Questions to Put to a Minibinder and a Plasmid Stabilization Protein

Where should we look first on this target? Try a single glutamate, negatively charged and set on a helix, which the starting model surrounds with an asparagine and a pair of arginines from the binder. The target is a plasmid stabilization protein from Verrucomicrobiaceae, and the binder is a small designed protein. Every structure and every outcome below comes from a prediction model; no assay has measured any of it.

Target sequence: MLPAVFHQEAIQELEEAVVWYAERSPRVAARFQEAIEAGVRSAQEHPERHAFLRQTGKRAVRLDRYPYLIVYEQHPGHIWINAIAHEKRHPDYWLGREL

Starting binder sequence: HRVLTPEERAEDAEIIRRVAEMDRLIVRGNLGLVSPGRRFDPQRVEDALADVEAQKERLRAEGREGSEAFERLEVVQAQLLRLRRRLEAAARAQ

Here is the predicted structure of the unmutated complex.
């Protein structure tokens, strides 16, 4: 299982999403965090199985019950998490993120 | 439940704000479990758990176990306990 490395802005996006859900329902926020953990684990265990997002060269895990994508790249020895992105946001804002 | 006094509303707002900071702490703690080189101080989880218990006891003494603030404390407590277990398991594996 490959270790995961997060872009700083992806960390900020995750924190913001968790707080947003918690303001509405703390139980939904807890489930959202669990869904993120499962999605990251899936990318760590099977980095090649998730579909590429458009022609970006990056893959995405789509969460089943939440409008969020875990946008990542596979690198030698780790996965690089570019974004925890709301699916309705245009990818331009995270395409340039690099470690 | 009864209409809250201005003091009780202010207290609840403070509890909710502190719970939001604990949500952020939980995110950072979980990231520390999957990201090499990212440090996380497990004492912060212990401090948060102590704070949650103190706030829950205060609300119980006020007869407010049915409040939104109390529910939020219960949910975040469960998440902090889960994070603590994961941090302890990771420490044993090292």
């Amino acid at each position: 299982m490959l270790p995961a490395v997060f872009h700083q802005e992806a960390i900020q996006e995750l924190e913001e999403a968790v707080v947003w859900y918690a303001e509405r329902s703390p139980r939904v926020a807890a489930r959202f965090q669990e869904a993120i953990e499962a999605g990251v684990r899936s990318a760590q265990e099977h980095p090649e199985r998730h579909a590429f997002l458009r022609q970006t060269g990056k893959r995405a895990v789509r969460l089943d019950r939440y409008p969020y994508l875990i946008v990542y790249e596979q690198h030698p020895g780790h996965i690089w998490i570019n974004a925890i992105a709301h699916e309705k946001r245009h990818p331009d804002y995270w395409l340039g993120r690099e470690l | 439940h009864r209409v809250l006094t201005p003091e009780e509303r202010a207290e609840d707002a403070e509890i909710i704000r502190r719970v939001a900071e604990m949500d952020r702490l939980i995110v950072r703690g979980n990231l520390g479990l999957v990201s090499p080189g990212r440090r996380f101080d497990p004492q912060r989880v212990e401090d948060a758990l102590a704070d949650v218990e103190a706030q829950k006891e205060r609300l119980r003494a006020e007869g407010r176990e049915g409040s939104e603030a109390f529910e939020r404390l219960e949910v975040v407590q469960a998440q902090l306990l889960r994070l603590r277990r994961r941090l302890e398991a990771a420490a044993r594996a090292q």

That glutamate is the target's Glu37, and its neighbors on the binder are Asn30, Arg82 and Arg86. What else does the target show? One helix offers oily Leu14, Val18 and Val19 beside acidic Glu15. Further along lie Ala22, Pro26, Arg27 and Ala30, and a strand brings Ala4 and Phe6. The binder answers with its first helix, the loop after it, and its third helix. This starting design is our first reference, and a mutation joins the reference only when its round is predicted to improve on it.

What happens with threonine in place of Val27 and lysine in place of Arg38? Val27, on the binder's first helix, packs against the target's Leu14, Glu15 and Val18, while Arg38, in the loop, only grazes Gln8 and Ile11. The answer is a large predicted loss, and the reference stands. Thr27 keeps Leu14 and Glu15 but lets go of Val18, and Lys38 grazes Ile11 alone. Threonine's polar hydroxyl may suit this oily patch less well than valine does, though two mutations came together.

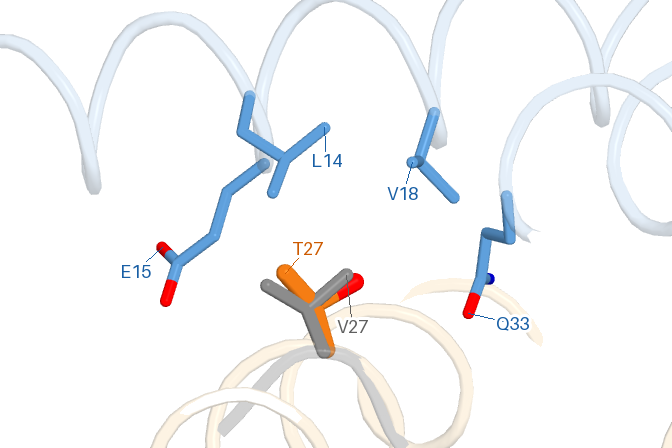
Threonine in place of Val27 (old side chain gray, new one orange, target blue), near the target's Leu14, Glu15, Val18 and Gln33. Here and below, any dashes link polar atoms that lie close in one sampled model; the text follows the consensus of the predictions, so the two can differ.

Can the binder accept histidine in place of Arg28 and isoleucine in place of Gln79? Arg28, on the first helix, forms a salt bridge with the target's Glu15; Gln79, on the third, packs against Ala30. The model returns a large predicted loss, so neither is kept. It also gives no placement we can trust, which leaves no new contacts to read. Histidine is often uncharged near neutral pH and may be a weaker partner for Glu15, but the round cannot separate the two.

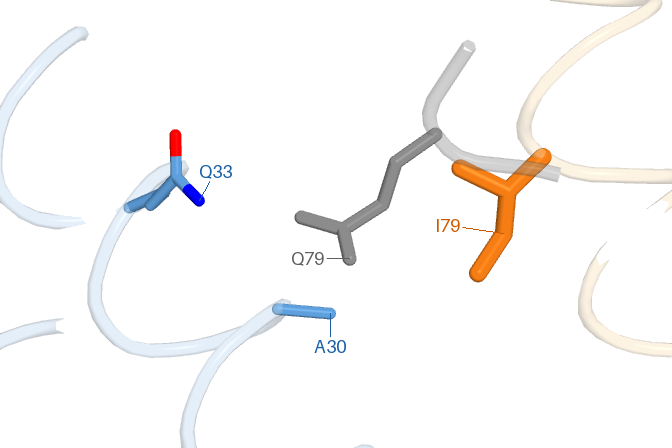
Isoleucine in place of Gln79, laid onto the earlier design's pose, near the target's Ala30 and Gln33.

Now take glutamine in place of Arg38, by itself. How much can a loop residue matter when it only brushes the target's Gln8 and Ile11? Here there is no predicted change, and the reference keeps its arginine. Gln38 still touches lightly, now reaching Phe6 as well, and the binder's Ala20 begins to pack on Val19. A side chain that leans so little on the target probably has little to lose.

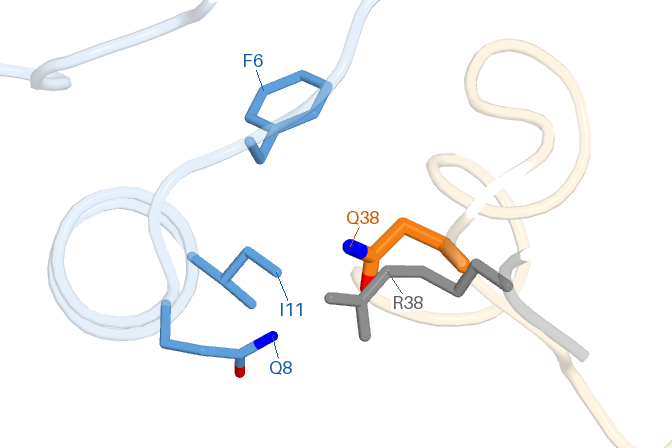
Glutamine in place of Arg38, near the target's Phe6, Gln8 and Ile11.

And lysine in place of Arg38, this time alone? The old contacts are the same faint ones, with Gln8 and Ile11. Again the prediction shows no change, and arginine stays. Lys38 holds no steady contact with the target at all. Since this mutation costs nothing by itself, threonine at position 27 looks the likelier source of the loss when the two were paired.

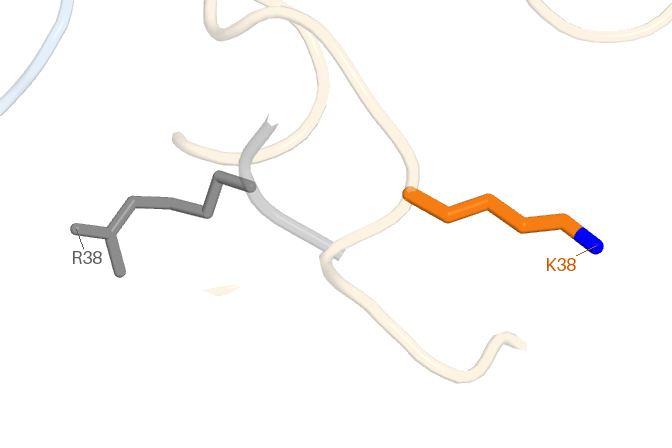
Lysine in place of Arg38, with the old binder laid onto the new pose and no target residue close enough to draw.

What of lysine in place of Arg72? This arginine, on the third helix, hydrogen-bonds to the backbone of the target's Ala22 and Glu23 and packs on Pro26. The two versions come out level, with no predicted change, and the reference is untouched. Lys72 repeats all of those contacts, and the binder's Asp23 gains some packing on Val18. Both side chains are long and positively charged, which likely explains the tie.

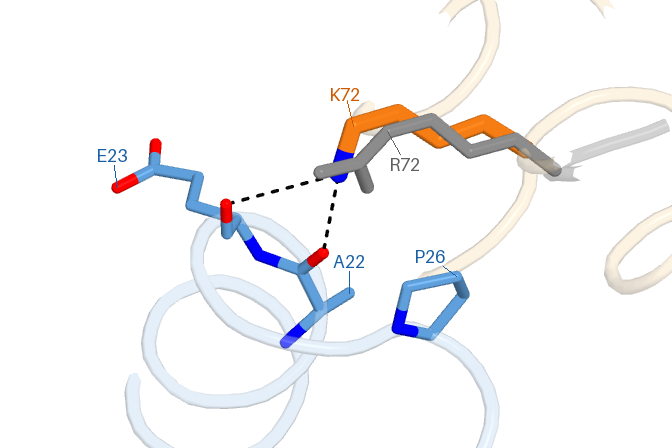
Lysine in place of Arg72, near the target's Ala22, Glu23 and Pro26.

Suppose we put phenylalanine in place of Arg24 and threonine in place of Asn30, both on the first helix. Arg24 packs on the target's Val19, and Asn30 hydrogen-bonds to Glu37. What follows is a large predicted loss, and both are dropped. The model cannot place this variant with confidence, so its contacts are unknown. Threonine is shorter than asparagine and may fall short of Glu37, but phenylalanine could equally be to blame.

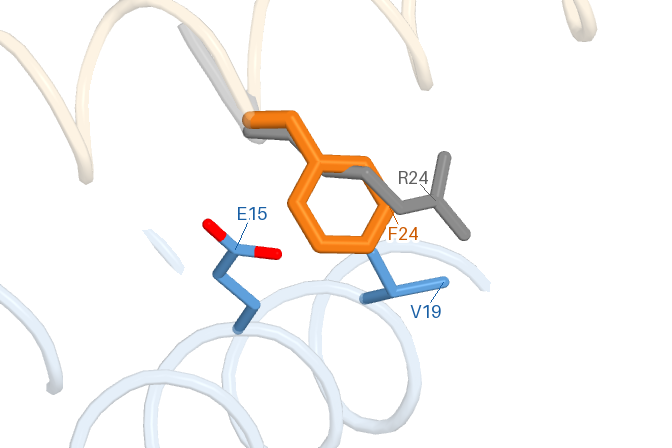
Phenylalanine in place of Arg24, laid onto the earlier design's pose, near the target's Glu15 and Val19.

Would threonine in place of Val34, with leucine in place of Gln79, fare differently? Val34, near the end of the first helix, shares a backbone-to-backbone hydrogen bond with the target's Ala4, and Gln79 packs on Ala30. This too is a large predicted loss, and the reference holds. The binder now sits in a different pose: Thr34 has no steady contact, while Leu79 packs on Leu14 and Glu15. Oily Leu79 may favor that other arrangement, though the pairing hides which mutation matters.

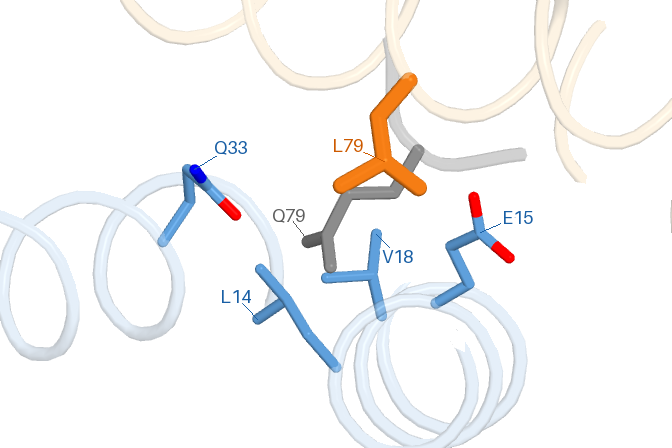
Leucine in place of Gln79, with the old binder laid onto the new pose, near the target's Leu14, Glu15, Val18 and Gln33.

Return to Glu37. What if arginine goes in place of Asn30, and threonine in place of Pro36? Asn30 hydrogen-bonds to that glutamate, and Pro36, in the loop, packs on the target's Pro3. The model reports a predicted gain, and both mutations enter the reference. Arg30 forms a salt bridge with Glu37 and packs on it and on Gln33. Thr36 takes over the backbone bond to Ala4 that Val34 gives up, Leu31 reaches Leu14, and Ser35 packs on Phe6. Against that, Gln79 loses Ala30 and Arg82 loses Glu37. A positive charge facing Glu37 is a plausible help, but the credit stays shared.

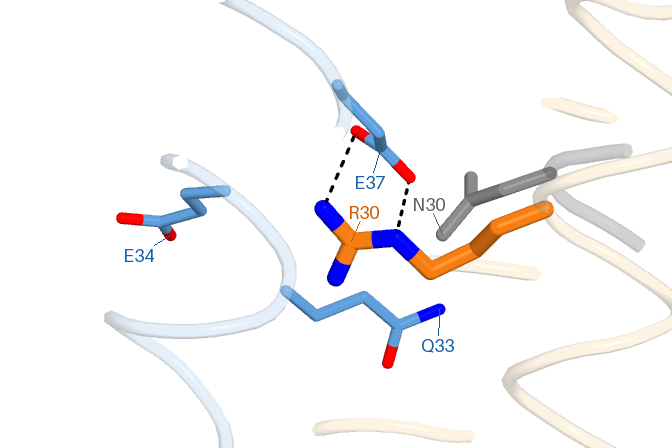
Arginine in place of Asn30, near the target's Gln33, Glu34 and Glu37.

Is there room for an aromatic ring on the third helix, with tyrosine in place of Glu71? In the current reference, Glu71 has no steady contact with the target. The round brings no predicted change, so the glutamate stays. Tyr71 just reaches Pro26, and Arg30 loses its packing on Glu37. So light a touch on the proline probably adds little.

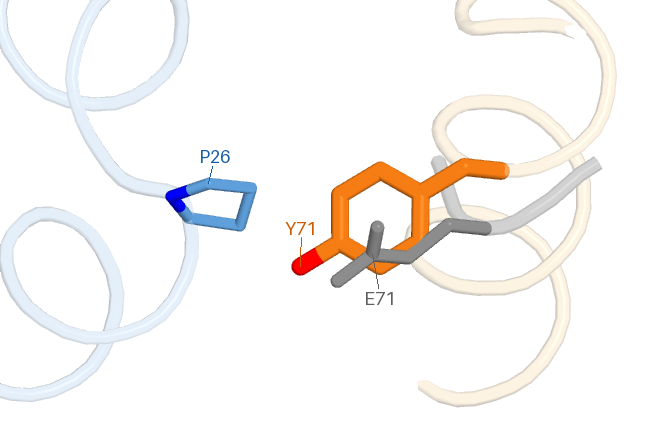
Tyrosine in place of Glu71, near the target's Pro26.

Consider tyrosine in place of Leu31 and aspartate in place of Arg72. Leu31, on the first helix, packs on the target's Phe6, Ile11 and Leu14; Arg72 packs on Pro26. Can the interface bear both? A large predicted loss says not, and the reference is unchanged. No reliable pose emerges. Tyrosine brings a polar hydroxyl among oily neighbors and aspartate reverses a charge; either might do the harm.

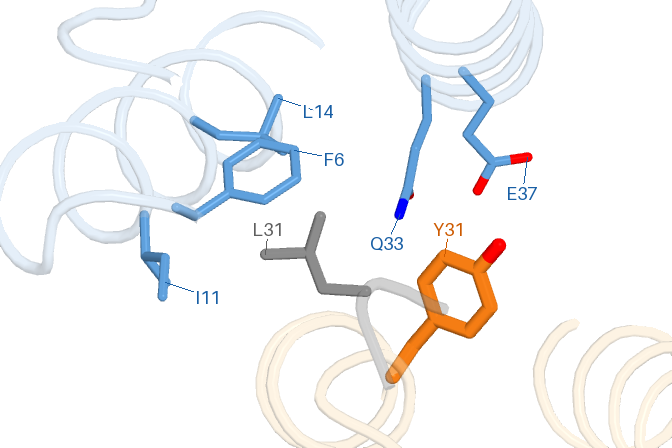
Tyrosine in place of Leu31, laid onto the earlier design's pose, near the target's Phe6, Ile11, Leu14, Gln33 and Glu37.

If one arginine serves well, does another? Put arginine in place of Ala20, a small first-helix residue that packs on the target's Val19. There is no predicted change, and alanine remains. Arg20 keeps Val19 and adds a salt bridge with Glu23, yet the binder's Arg86 loses its salt bridge with Glu37. One charge pairing won and another lost may simply cancel.

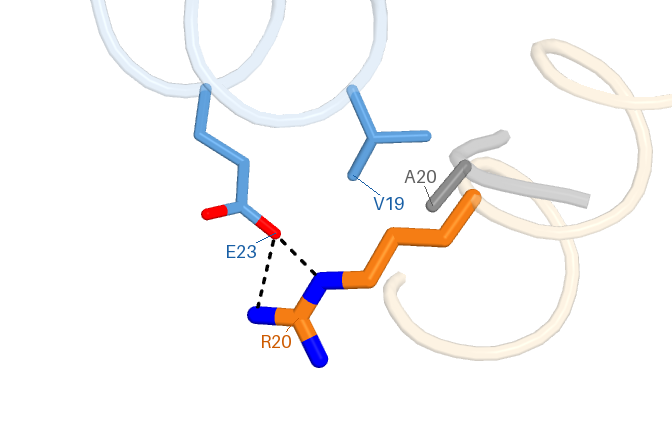
Arginine in place of Ala20, near the target's Val19 and Glu23.

Next, lysine in place of Arg28 and tryptophan in place of Ser35. Arg28 packs on the target's Ile11 and Glu15 and forms a salt bridge with Glu15, while Ser35, in the loop, packs on Phe6. Is a larger loop residue welcome? The pair brings a large predicted loss and is set aside, with no dependable pose to examine. Lysine preserves the positive charge, so tryptophan's bulk is the likelier trouble, but that remains a guess.

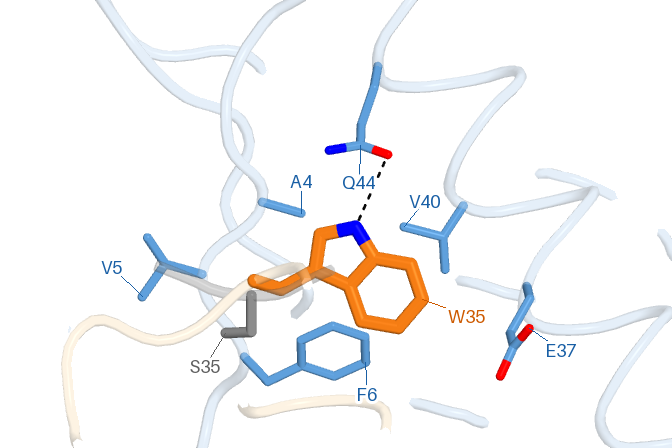
Tryptophan in place of Ser35, near the target's Ala4, Val5, Phe6, Glu37, Val40 and Gln44.

What about isoleucine in place of Ala78, on the third helix, where the alanine has no steady contact with the target? No change is predicted, and the reference keeps Ala78. Ile78 finds no steady contact either, which fits the flat result.

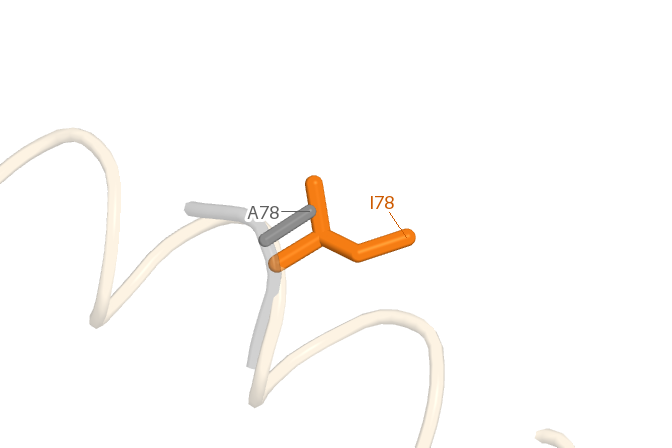
Isoleucine in place of Ala78, with no target residue close enough to draw.

Now a bolder exchange on the first helix: tryptophan in place of Asp23. The aspartate only skims the target's Val18, Val19 and Ala22. What can a large ring do there? It yields a predicted gain, and Trp23 joins the reference. It packs on Val18, Ala22, Pro26, Ala29 and Ala30. Gln79 packs on Ala30 again and Arg82 forms a salt bridge with Glu34, although Arg86 comes near the like-charged Arg41. A broad aromatic side chain likely covers this mostly oily surface better than a small acid, and here the mutation stands alone.

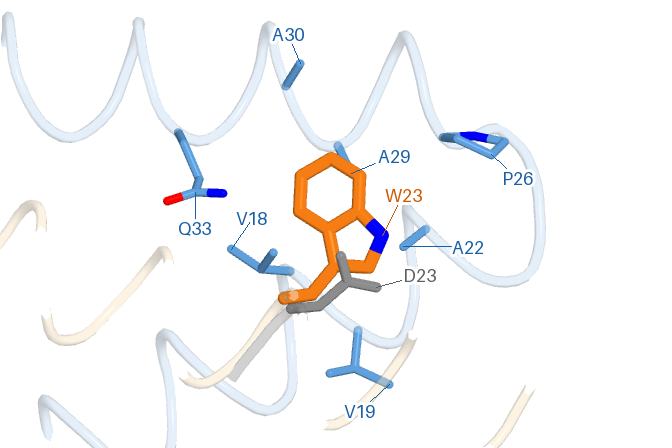
Tryptophan in place of Asp23, near the target's Val18, Val19, Ala22, Pro26, Ala29, Ala30 and Gln33.

Could glutamine replace Arg24 while phenylalanine replaces Val27? Arg24 now packs on the target's Glu15 and Val19 and forms a salt bridge with Glu15; Val27 packs on Leu14, Glu15 and Val18. The verdict is a large predicted loss, and both originals stay. The model offers no trustworthy pose. Glutamine lacks the charge that pairs with Glu15, and phenylalanine may be too bulky where valine fits, but neither is tested alone.

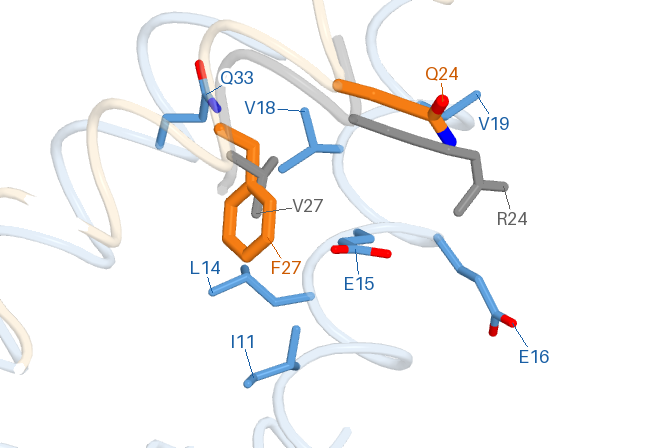
Phenylalanine in place of Val27 and glutamine in place of Arg24, near the target's Ile11, Leu14, Glu15, Glu16, Val18, Val19 and Gln33.

What if the same arginine is cut short, with alanine in place of Arg24, and lysine in place of Arg28? Both arginines form salt bridges with the target's Glu15; Arg24 also packs on Val19, and Arg28 on Ile11. We see a predicted loss, and neither is adopted. Ala24 merely grazes Glu15 and Val19. Lys28 keeps its salt bridge but loses Ile11, and Arg72 packs on Pro26 once more. Alanine is probably too short to do Arg24's work, though lysine may contribute.

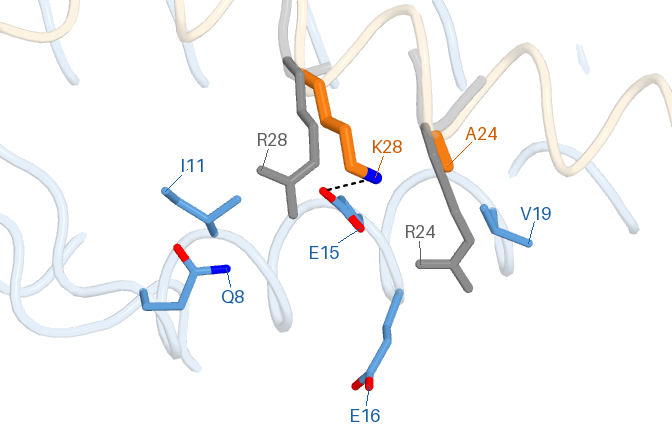
Lysine in place of Arg28 and alanine in place of Arg24, near the target's Gln8, Ile11, Glu15, Glu16 and Val19.

How much charge does Glu37 need? Try lysine in place of Arg30 and glutamine in place of Arg86. Both arginines form salt bridges with that glutamate; Arg30 also packs on Gln33, and Arg86 lies near the like-charged Arg41. The outcome is no predicted change, and the arginines stay. Lys30 keeps its predecessor's contacts, while Gln86 only grazes Glu37. Elsewhere, Val34 and Ser35 regain hydrogen bonds to Ala4 and Arg72 packs on Pro26, but Trp23 loses Pro26, Leu31 loses Leu14 and Ser35 loses Phe6. The charge kept at position 30 may be enough for Glu37.

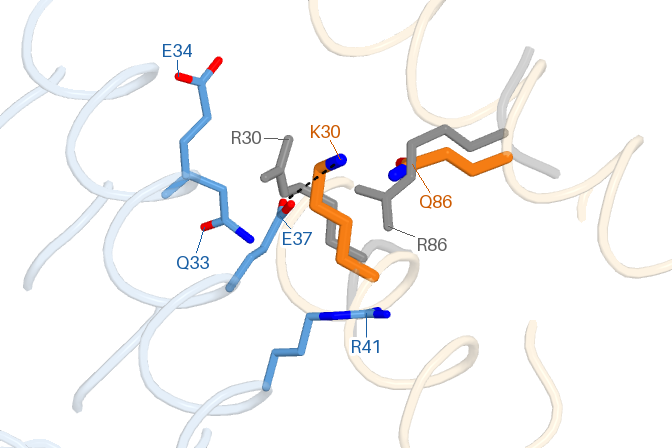
Lysine in place of Arg30 and glutamine in place of Arg86, near the target's Gln33, Glu34, Glu37 and Arg41.

Finally, glutamate in place of Arg17 and phenylalanine in place of Val75. Arg17, on the first helix, has no steady target contact; Val75, on the third, packs on the target's Pro26 and Arg27. Does a larger side chain help here? There is a predicted gain, and both are carried forward. Phe75 keeps those contacts and adds Ala30, while Glu17 still touches nothing steadily. Some contacts go: Val34's backbone bond to Gln44, Thr36's packing on Pro3, and Gln79's on Ala30. Phenylalanine's greater oily surface is a reasonable explanation, but any effect of Glu17 is not isolated.

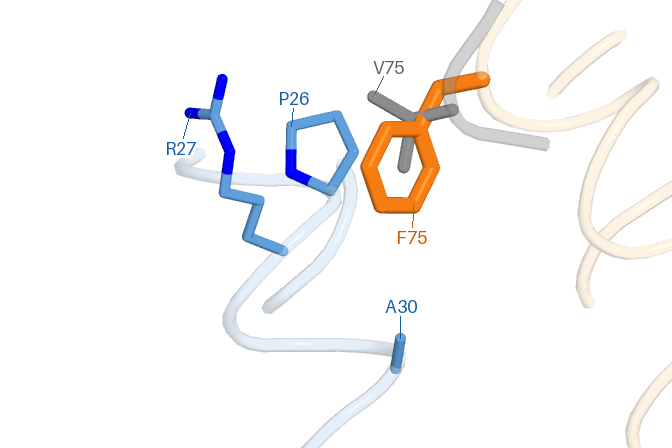
Phenylalanine in place of Val75, near the target's Pro26, Arg27 and Ala30.

So which design is the overall best? It is this latest reference, carrying Glu17, Trp23, Arg30, Thr36 and Phe75. Against the starting design it shows a large predicted gain, with a confidently modelled interface.

Final binder sequence: HRVLTPEERAEDAEIIERVAEMWRLIVRGRLGLVSTGRRFDPQRVEDALADVEAQKERLRAEGREGSEAFERLEFVQAQLLRLRRRLEAAARAQ

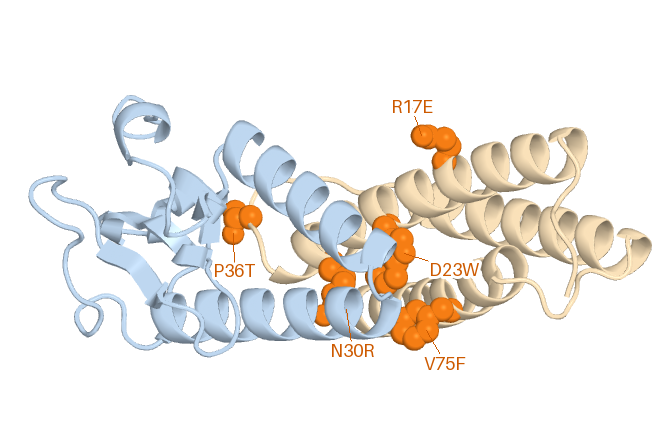
The whole final complex, target pale blue and binder pale orange, with the side chains that differ from the start as orange spheres.

What, then, does this target want from a binder? Around Pro26, Ala22 and Ala30, the predictions favor broad aromatic side chains: tryptophan at position 23, shown alone, and phenylalanine at 75, shown only alongside another mutation. Against Leu14 and Val18 they favor a compact oily residue at 27, since threonine and phenylalanine there both appear in losing rounds. Leucine at 31 suits Phe6, Ile11 and Leu14.

And the charges? Glu37 favors a long positive side chain at position 30, where arginine and lysine make similar contacts. Glu15 seems to want the same at 28, and arginine at 24 looks worth keeping, because every replacement tried there shares in a loss. Position 72 accepts arginine or lysine, both able to hold the backbone of Ala22 and Glu23; aspartate is best avoided. Be wary, with less certainty, of a bulky residue at 35 and of oily ones at 79. Positions 20, 38, 71 and 78 tolerate the changes tried, so they promise little. These are lessons about what the predictions favor, and whether any of these designs truly binds is still unknown.